The starting design is a nanobody of 118 residues, set against a DUF1902 domain-containing protein from Pseudomonadota. The binding outcomes discussed here are predictions from modeled complexes, so neither structures nor results are measured. Numbering runs sequentially along each chain, with no antibody scheme.

Target: MLRIFYMDDCEWWIGDATEAEMIAAFQDEYGEREGMEDEVYALSDDLLDSTPFYYDENDLSLTRTFREQLALEDHNDPTPRLFAGTEW

Starting design: QVQLQESGGGLVQAGGSLRLSCAASGYIFEYSANGWYRQAPGKEREFVAAIGIGGRTKYADSVKGRFTISRDNAKNTVYLQMNSLKPEDTAVYYCAARVIGRSRSLYWGQGTQVTVSS

Modelled complex:
Amino acid sequence: MLRIFYMDDCEWWIGDATEAEMIAAFQDEYGEREGMEDEVYALSDDLLDSTPFYYDENDLSLTRTFREQLALEDHNDPTPRLFAGTEW
Amino acid sequence: QVQLQESGGGLVQAGGSLRLSCAASGYIFEYSANGWYRQAPGKEREFVAAIGIGGRTKYADSVKGRFTISRDNAKNTVYLQMNSLKPEDTAVYYCAARVIGRSRSLYWGQGTQVTVSS
């Protein structure tokens, strides 16, 4: 079952994977970082329903919740991957 | 409409301090990351500092130890405290924002001039 994970304060990832597997994939992409086990977590139901996803870069009045965006994802692809970010 | 409005720029002597402010509107500020860039005449715009949604900060090497980025969610405002200013810090400083999504777009302010005289 796909879950959304908070990876750090600029990125959320999606995957059907353990926290350790999500961290390993993230570090494969960006390089190793200390202390990720203390920061990474799967999002609770409350966070899924309250976190805005901006789906139209040309109109920031348009949002859906993370839960609504999760429903639109490819649930046949378990691969850890970017869900949303504010990456710098 | 996204609006980022910088203020606090000006003329200052070398060794002095300035505090830049950026008032944000048109998106949910607490669900955004913010940053500062600067551009000197004839040079490309360069990264200065960023602050993430959870408060984690990043700085360009040239400003570490002298500049501090912060934000106040109650005021929808991001700040850049600039200390020990040097003539090479002279530039137009731009506030930037990124919201939670898949777009790679940065949203930019109009810029504020900082001039450091020797």

The binder's CDR3 runs between two target strands, with Ile100 making a backbone hydrogen bond to the target's Tyr54 and Gly101 one to its Gly85. CDR1 lies over the target's Pro52, Tyr54 and Leu60, and CDR2 meets its Asp9. The target's terminal Trp88 rests among the binder's Ala33, Tyr37, Ala50, Ala96 and Leu106. Each trial modifies the best design so far, the incumbent, and is compared with it.

The first trial is R56S+I100L+R104Y. In CDR2, Arg56 touches the target's Asp9 and forms a salt bridge with its Glu39, but lies near its like-charged Arg33. In CDR3, Ile100 packs against the target's Trp12 and Phe66, while Arg104 has no lasting contact. The combination is predicted to be helpful and becomes the incumbent. Ser56 hydrogen-bonds to Asp9, Leu100 additionally reaches the target's Ala84, Gly85 and Thr86, and Tyr104 grazes its Leu82. Less repulsion or fuller packing could be responsible, but no change can be credited alone.

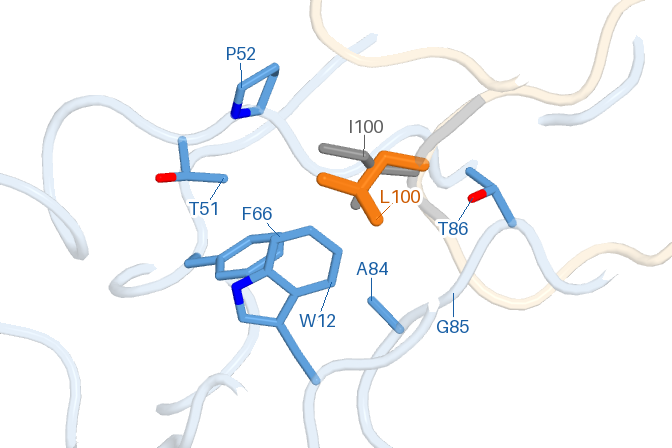
I100L beside the target's Trp12, Phe66 and Ala84, with the old side chain gray, the new one orange and target residues blue. Here and below, any dashes link polar atoms that lie close in one sampled model; the description keeps to bonds found in a majority of the models.

A33Y enlarges a CDR1 alanine that sits against the target's Thr86 and Trp88. The prediction is that this is very harmful. Tyr33 reaches the target's Cys10 and Gly85, but the binder's Tyr37 loses its hydrogen bond to Trp88, and its Phe47 loses contact with that ring. The added bulk probably disturbs the seating of the tryptophan.

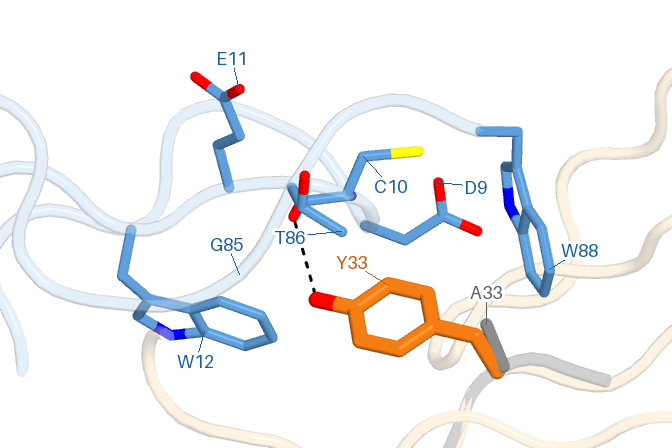
A33Y with the target's Cys10, Thr86 and Trp88.

Next comes G54S+R98L+Y107F. The binder's Gly54 bonds through its backbone to the target's Asp9. In CDR3, Arg98 touches the target's Thr86 and Trp88 and bonds to its Glu87 backbone, while Tyr107 touches its Leu60 and bonds to its Glu57 backbone. Together the changes are predicted to be harmful. Ser54 adds a bond to Asp9, but Leu98 and Phe107 keep only their packing. Their nonpolar side chains cannot bond to the target's backbone, which may outweigh the gain.

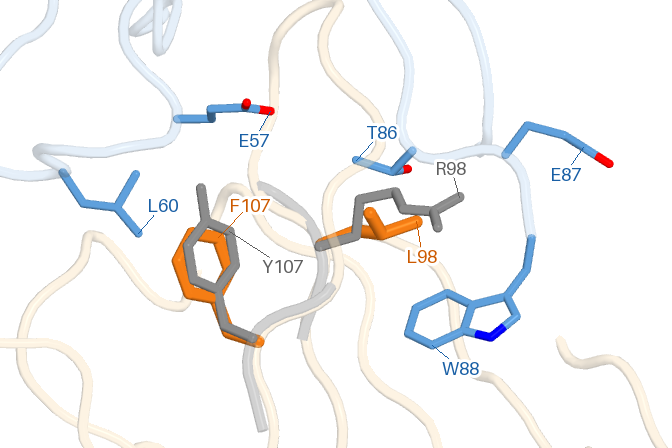
R98L+Y107F near the target's Glu57, Leu60, Glu87 and Trp88.

Y31L replaces a CDR1 ring lying on the target's Thr51 and Pro52. It is predicted to be strongly harmful. Leu31 retains only the Pro52 contact. Flat aromatic faces stack well on proline, and a branched aliphatic side chain seems a poor substitute.

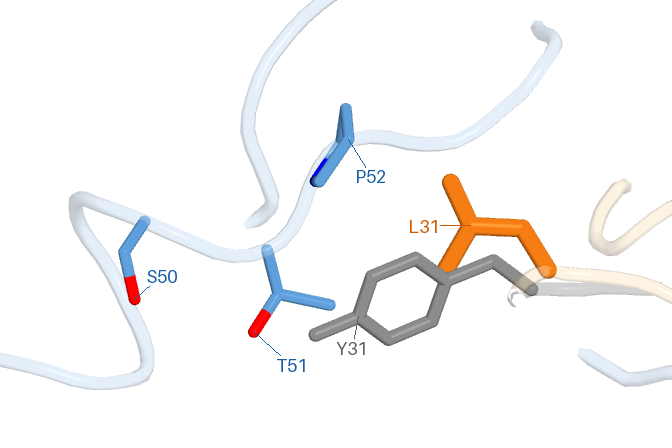
Y31L over the target's Thr51 and Pro52.

Y31W puts a larger ring in place of the same tyrosine on Thr51 and Pro52. This change is predicted to be harmless, with no clear gain, so the incumbent stays. Trp31 keeps both contacts, suggesting that an aromatic face matters more than its exact size.

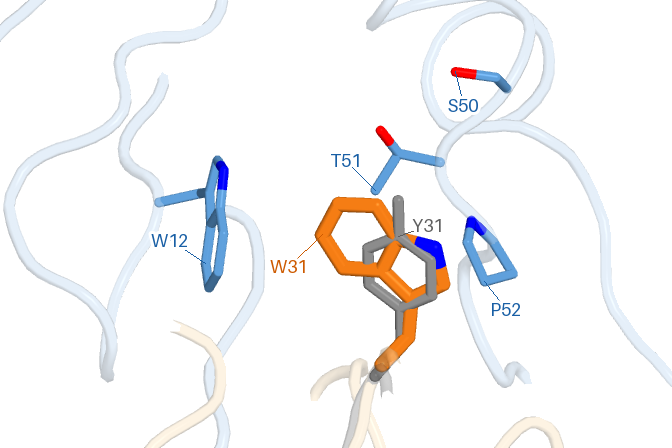
Y31W beside the target's Trp12, Thr51 and Pro52.

R98T shortens the CDR3 residue that touches the target's Thr86 and Trp88 and bonds to the Glu87 backbone. The modeled effect is helpful, and this design takes over as incumbent. Thr98 preserves those interactions and also packs against Glu87, while the binder's Tyr104 now lies along the target's Gly85, Thr86 and Glu87. A compact polar residue apparently keeps the hydrogen bond while leaving room for that ring.

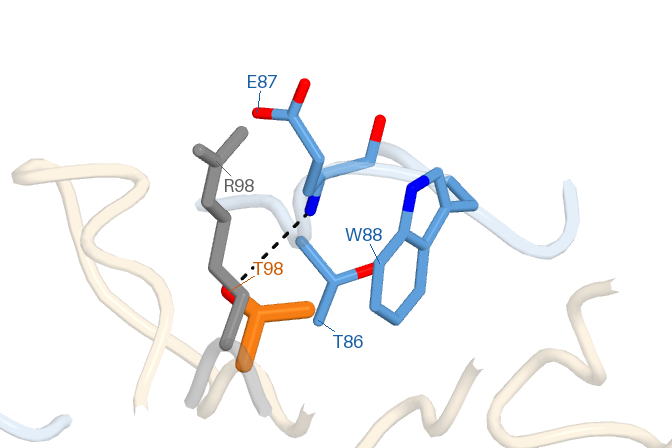
R98T against the target's Thr86, Glu87 and Trp88.

In Y31F+G55Y+L100I, the outgoing Tyr31 covers the target's Thr51 and Pro52, Gly55 in CDR2 makes a backbone bond to its Asp9, and Leu100 touches its Trp12, Phe66, Ala84 and Gly85. The set is predicted to be helpful, and all three changes are carried forward. Phe31 keeps the tyrosine's contacts, Tyr55 only brushes Asp9, and Ile100 stays on Trp12 and Phe66 but leaves Ala84 and Gly85. The binder's Phe47 returns to the target's Trp88, yet the contacts offer no clear explanation for the gain.

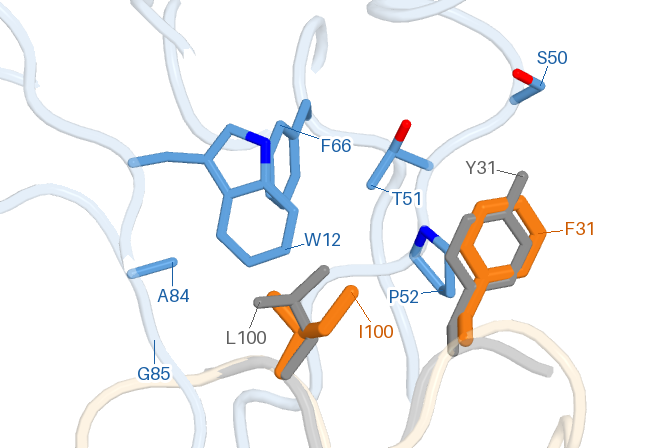
L100I+Y31F with the target's Trp12, Thr51, Pro52 and Phe66.

Y55I+I100V+G101W alters the tyrosine brushing the target's Asp9, the isoleucine on its Trp12 and Phe66, and the glycine paired with its Gly85. This is predicted to be severely harmful. No reliable bound arrangement emerges, so there are no new contacts to read. A tryptophan crowding the backbone pairing is a plausible cause, though it is not tested alone.

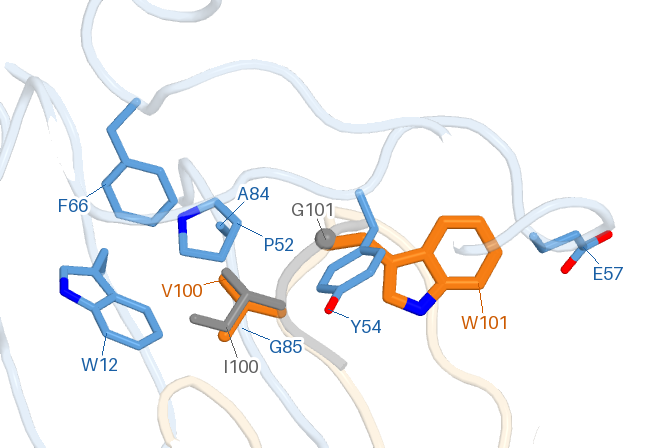
I100V+G101W with the target's Trp12, Tyr54, Phe66 and Gly85.

Y104H changes the CDR3 tyrosine, which in the incumbent hydrogen-bonds to the target's Glu11 and packs along its Leu82, Gly85, Thr86 and Glu87. The swap is predicted to be harmful. His104 makes only a glancing contact with Glu87. Its smaller ring probably cannot cover this surface and reach Glu11.

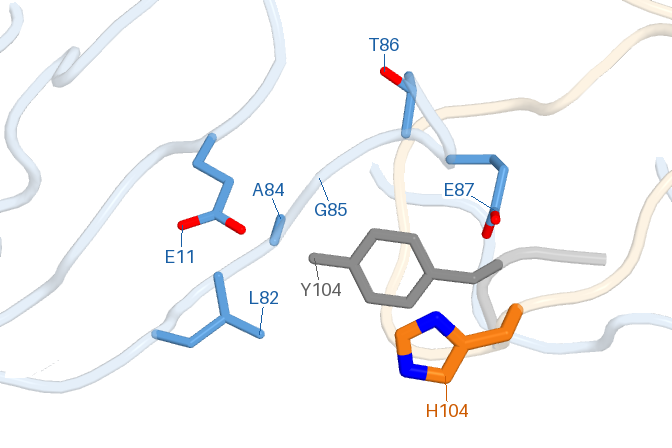
Y104H near the target's Glu11, Leu82 and Glu87.

Y104Q offers a flexible amide for the same ring and its bond to the target's Glu11. The predicted effect is harmful. Gln104 bonds to the backbone of the target's Gly85 and Glu87, but misses Glu11 and Leu82, and the binder's Thr98 loses its hold on Glu87. New hydrogen bonds do not appear to make up for the ring.

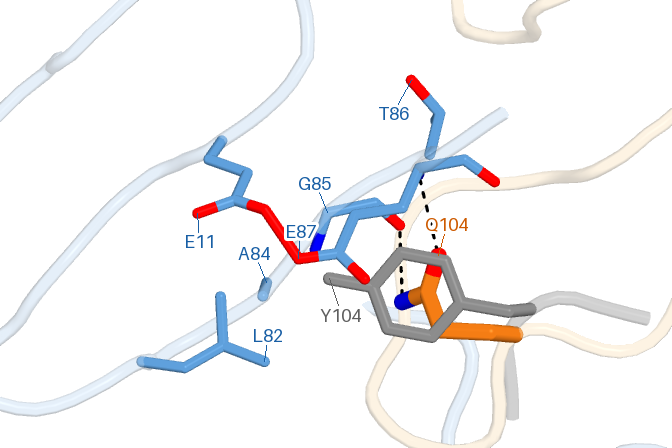
Y104Q beside the target's Glu11, Gly85 and Glu87.

T98K lengthens the threonine that packs on the target's Thr86, Glu87 and Trp88 and bonds to the Glu87 backbone. Lysine here is predicted to be harmful. It keeps all these contacts, but the binder's Tyr104 loses its bond to the target's Glu11, and Leu106 comes away from Glu87. As with arginine, a long chain seems to hinder its neighbors, even on an acidic surface.

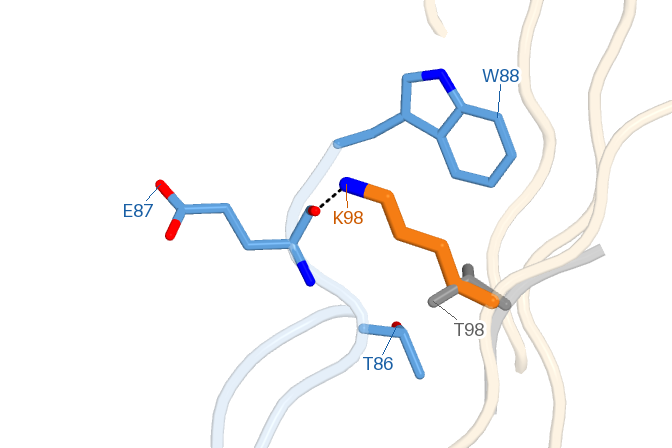
T98K against the target's Thr86, Glu87 and Trp88.

Y104V substitutes a small hydrophobic residue for the tyrosine spanning the target's Glu11, Leu82 and Gly85 to Glu87. The computed outcome is harmful. Val104 merely skims the target's Tyr54 and Glu57, and the binder's Thr98 lets go of Glu87. Hydrophobicity without reach seems insufficient.

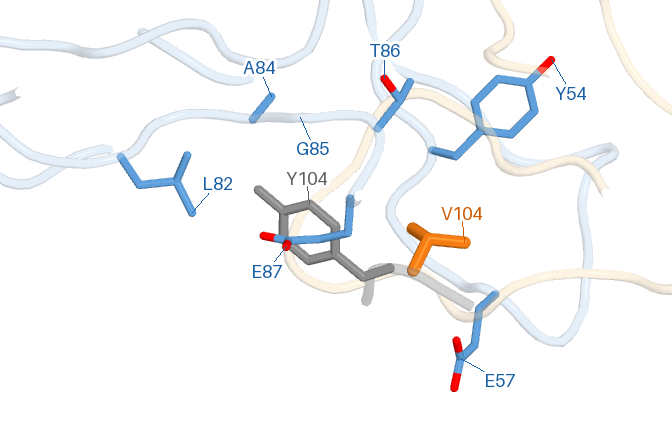
Y104V with the target's Tyr54, Glu57, Leu82 and Glu87.

G35A+V99S+S105K involves a CDR1 glycine just touching the target's Trp88, a CDR3 valine on its Tyr54 and Leu60, and a CDR3 serine bonded to its Glu57. The trio is predicted to be very harmful. Ala35 presses on Trp88, Ser99 keeps the valine's partners, and Lys105 lies against Glu57 while bonding to the target's Asn58. The binder's Phe47 leaves Trp88, and Thr98 and Tyr104 lose their hydrogen bonds. Crowding the tryptophan or placing a hydroxyl on a hydrophobic patch could each be costly.

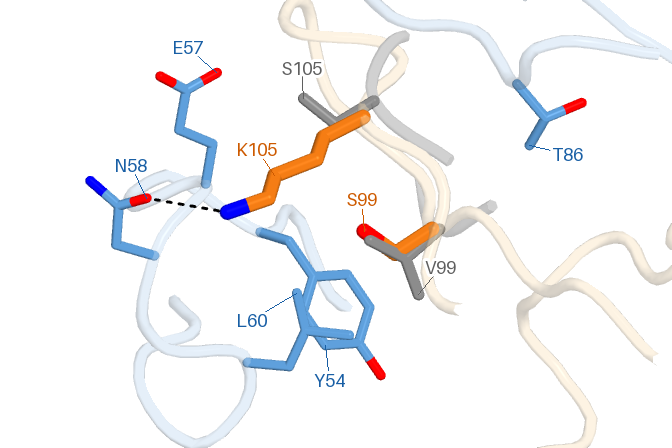
V99S+S105K near the target's Tyr54, Glu57, Asn58 and Leu60.

With I28L+S103T+S105R, the changes fall on a CDR1 isoleucine touching the target's Pro52 and Tyr54, and on two CDR3 serines contacting its Glu57. They are predicted to be harmless but bring no advantage, and are not kept. Leu28 retains Pro52 and the backbone bond to Tyr54, Thr103 stays on Glu57, and Arg105 bonds to the target's Glu57 backbone and Asn58. These positions look tolerant, although opposing effects could cancel.

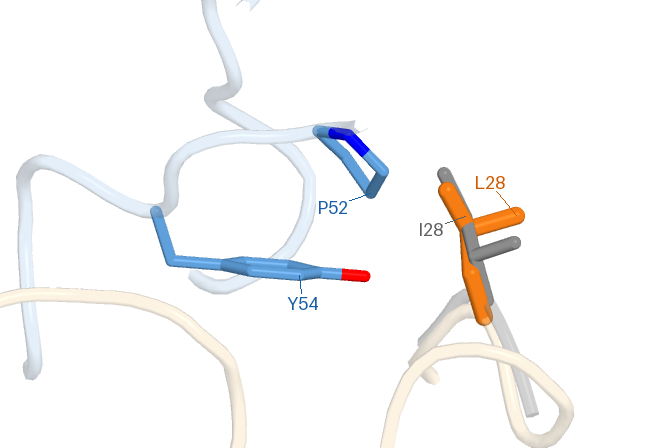
I28L beside the target's Pro52 and Tyr54.

G101I+Y104D+Y107M replaces the glycine paired with the target's Gly85, the tyrosine bonded to its Glu11, and the tyrosine on its Glu57 and Leu60. A strongly harmful effect is predicted. Ile101 keeps the pairing and meets the target's Tyr54 and Glu57, Asp104 scarcely contacts its Glu87, and Met107 retains Leu60 without the hydrogen bond. Losing the ring at 104 probably contributes, and aspartate may also be repelled by the nearby glutamates.

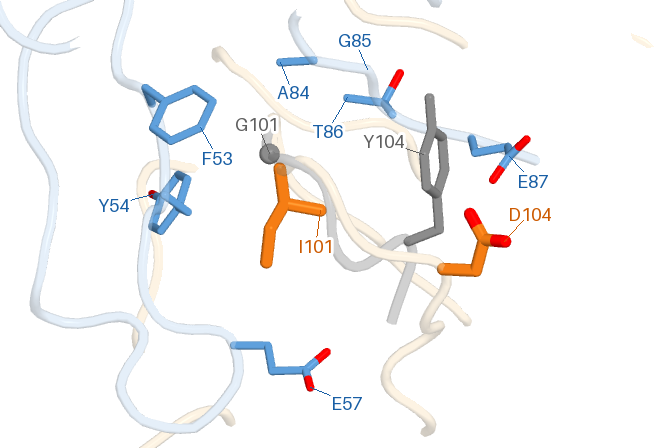
Y104D+G101I with the target's Tyr54, Glu57, Gly85 and Glu87.

F31Y+T98R+Y104R restores three starting residues, replacing the phenylalanine on the target's Thr51 and Pro52, and the threonine and tyrosine that share its Thr86 and Glu87. The reversal is predicted to be very harmful. Tyr31 touches only Pro52, Arg98 keeps the threonine's contacts, and Arg104 forms a salt bridge with the target's Glu11 but gives up the ring's packing. Charge pairing seems not to compensate, and the earlier comparison at 98 suggests arginine there adds to the cost.

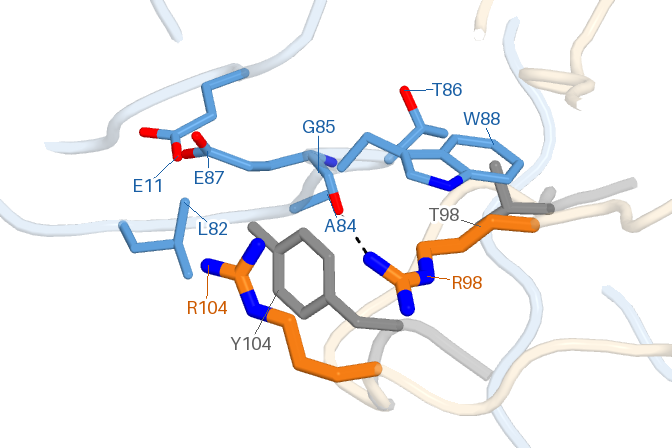
Y104R+T98R near the target's Glu11, Thr86, Glu87 and Trp88.

Y55G+T98R+I100P removes the tyrosine near the target's Asp9, the threonine along its Thr86 to Trp88, and the isoleucine on its Trp12 and Phe66. The models predict these changes to be highly harmful. Gly55 regains its bond to Asp9, and Pro100 keeps the isoleucine's contacts and adds others. However, Arg98 misses Trp88 and the binder's Tyr104 loses the target's Glu11 and Gly85. Arginine may again displace that ring, and proline may strain the loop.

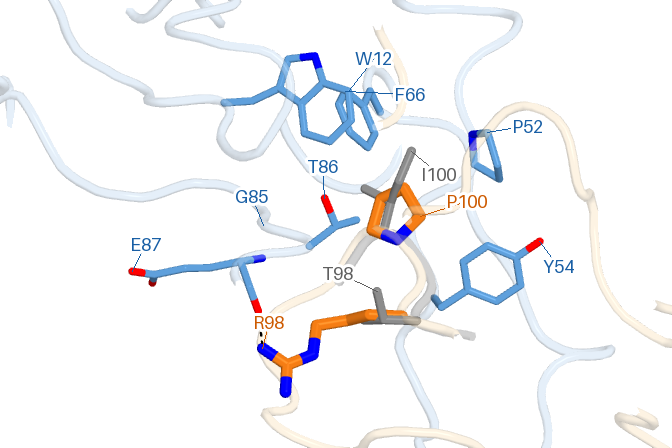
I100P+T98R with the target's Trp12, Tyr54, Phe66 and Glu87.

Y55R+I100L+Y107N changes the same tyrosine near Asp9 and isoleucine on Trp12 and Phe66, along with the tyrosine holding the target's Glu57 and Leu60. The result is predicted to be very harmful. Arg55 makes a backbone bond to Asp9 and Leu100 again reaches the target's Ala84 and Gly85, but Asn107 loses the Glu57 bond and hardly meets Leu60. Since earlier incumbents carried Leu100, suspicion falls more on the other two changes.

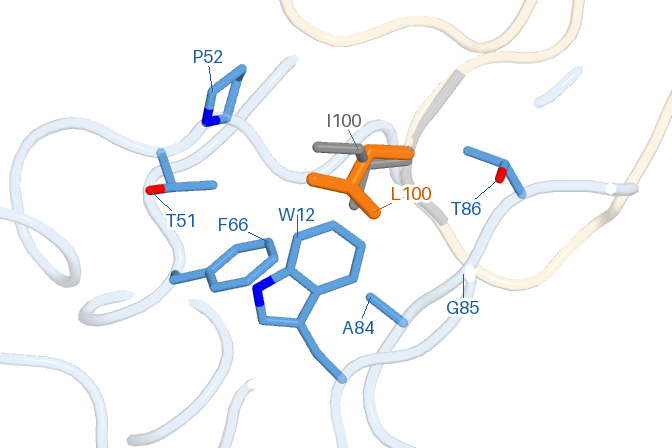
I100L among the target's Trp12, Phe66, Ala84 and Gly85.

The best design overall is the incumbent from the seventh trial, which differs from the start by Y31F+G55Y+R56S+R98T+R104Y. It is predicted to bind far better, with a confidently modeled interface.

Final design: QVQLQESGGGLVQAGGSLRLSCAASGYIFEFSANGWYRQAPGKEREFVAAIGIGYSTKYADSVKGRFTISRDNAKNTVYLQMNSLKPEDTAVYYCAATVIGRSYSLYWGQGTQVTVSS

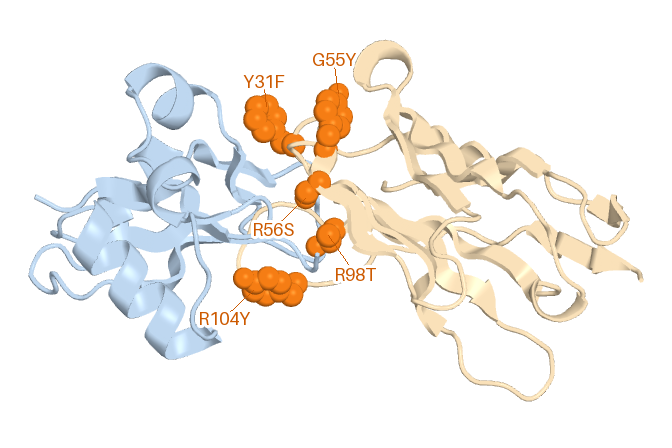
The final complex, with the target pale blue, the binder pale orange and side chains that differ from the start as orange spheres.

For this target, the predictions favor a CDR3 whose backbone pairs with the target's Tyr54 and Gly85, with isoleucine or leucine at binder position 100 against the target's Trp12 and Phe66. The clearest preferences are for a short, polar threonine at 98, tyrosine at 104 along the target's Gly85 to Glu87, an aromatic ring at 31 over its Pro52, and a small residue at 33 beside its Trp88. Evidence from combined changes, which is less certain, supports serine at 56 by the target's Asp9, valine at 99, glycine at 35 and 101, and tyrosine at 107. The predictions argue against bulk around Trp88, long basic side chains at 98, and giving up the rings at 31 and 104, even for a new hydrogen bond or salt bridge.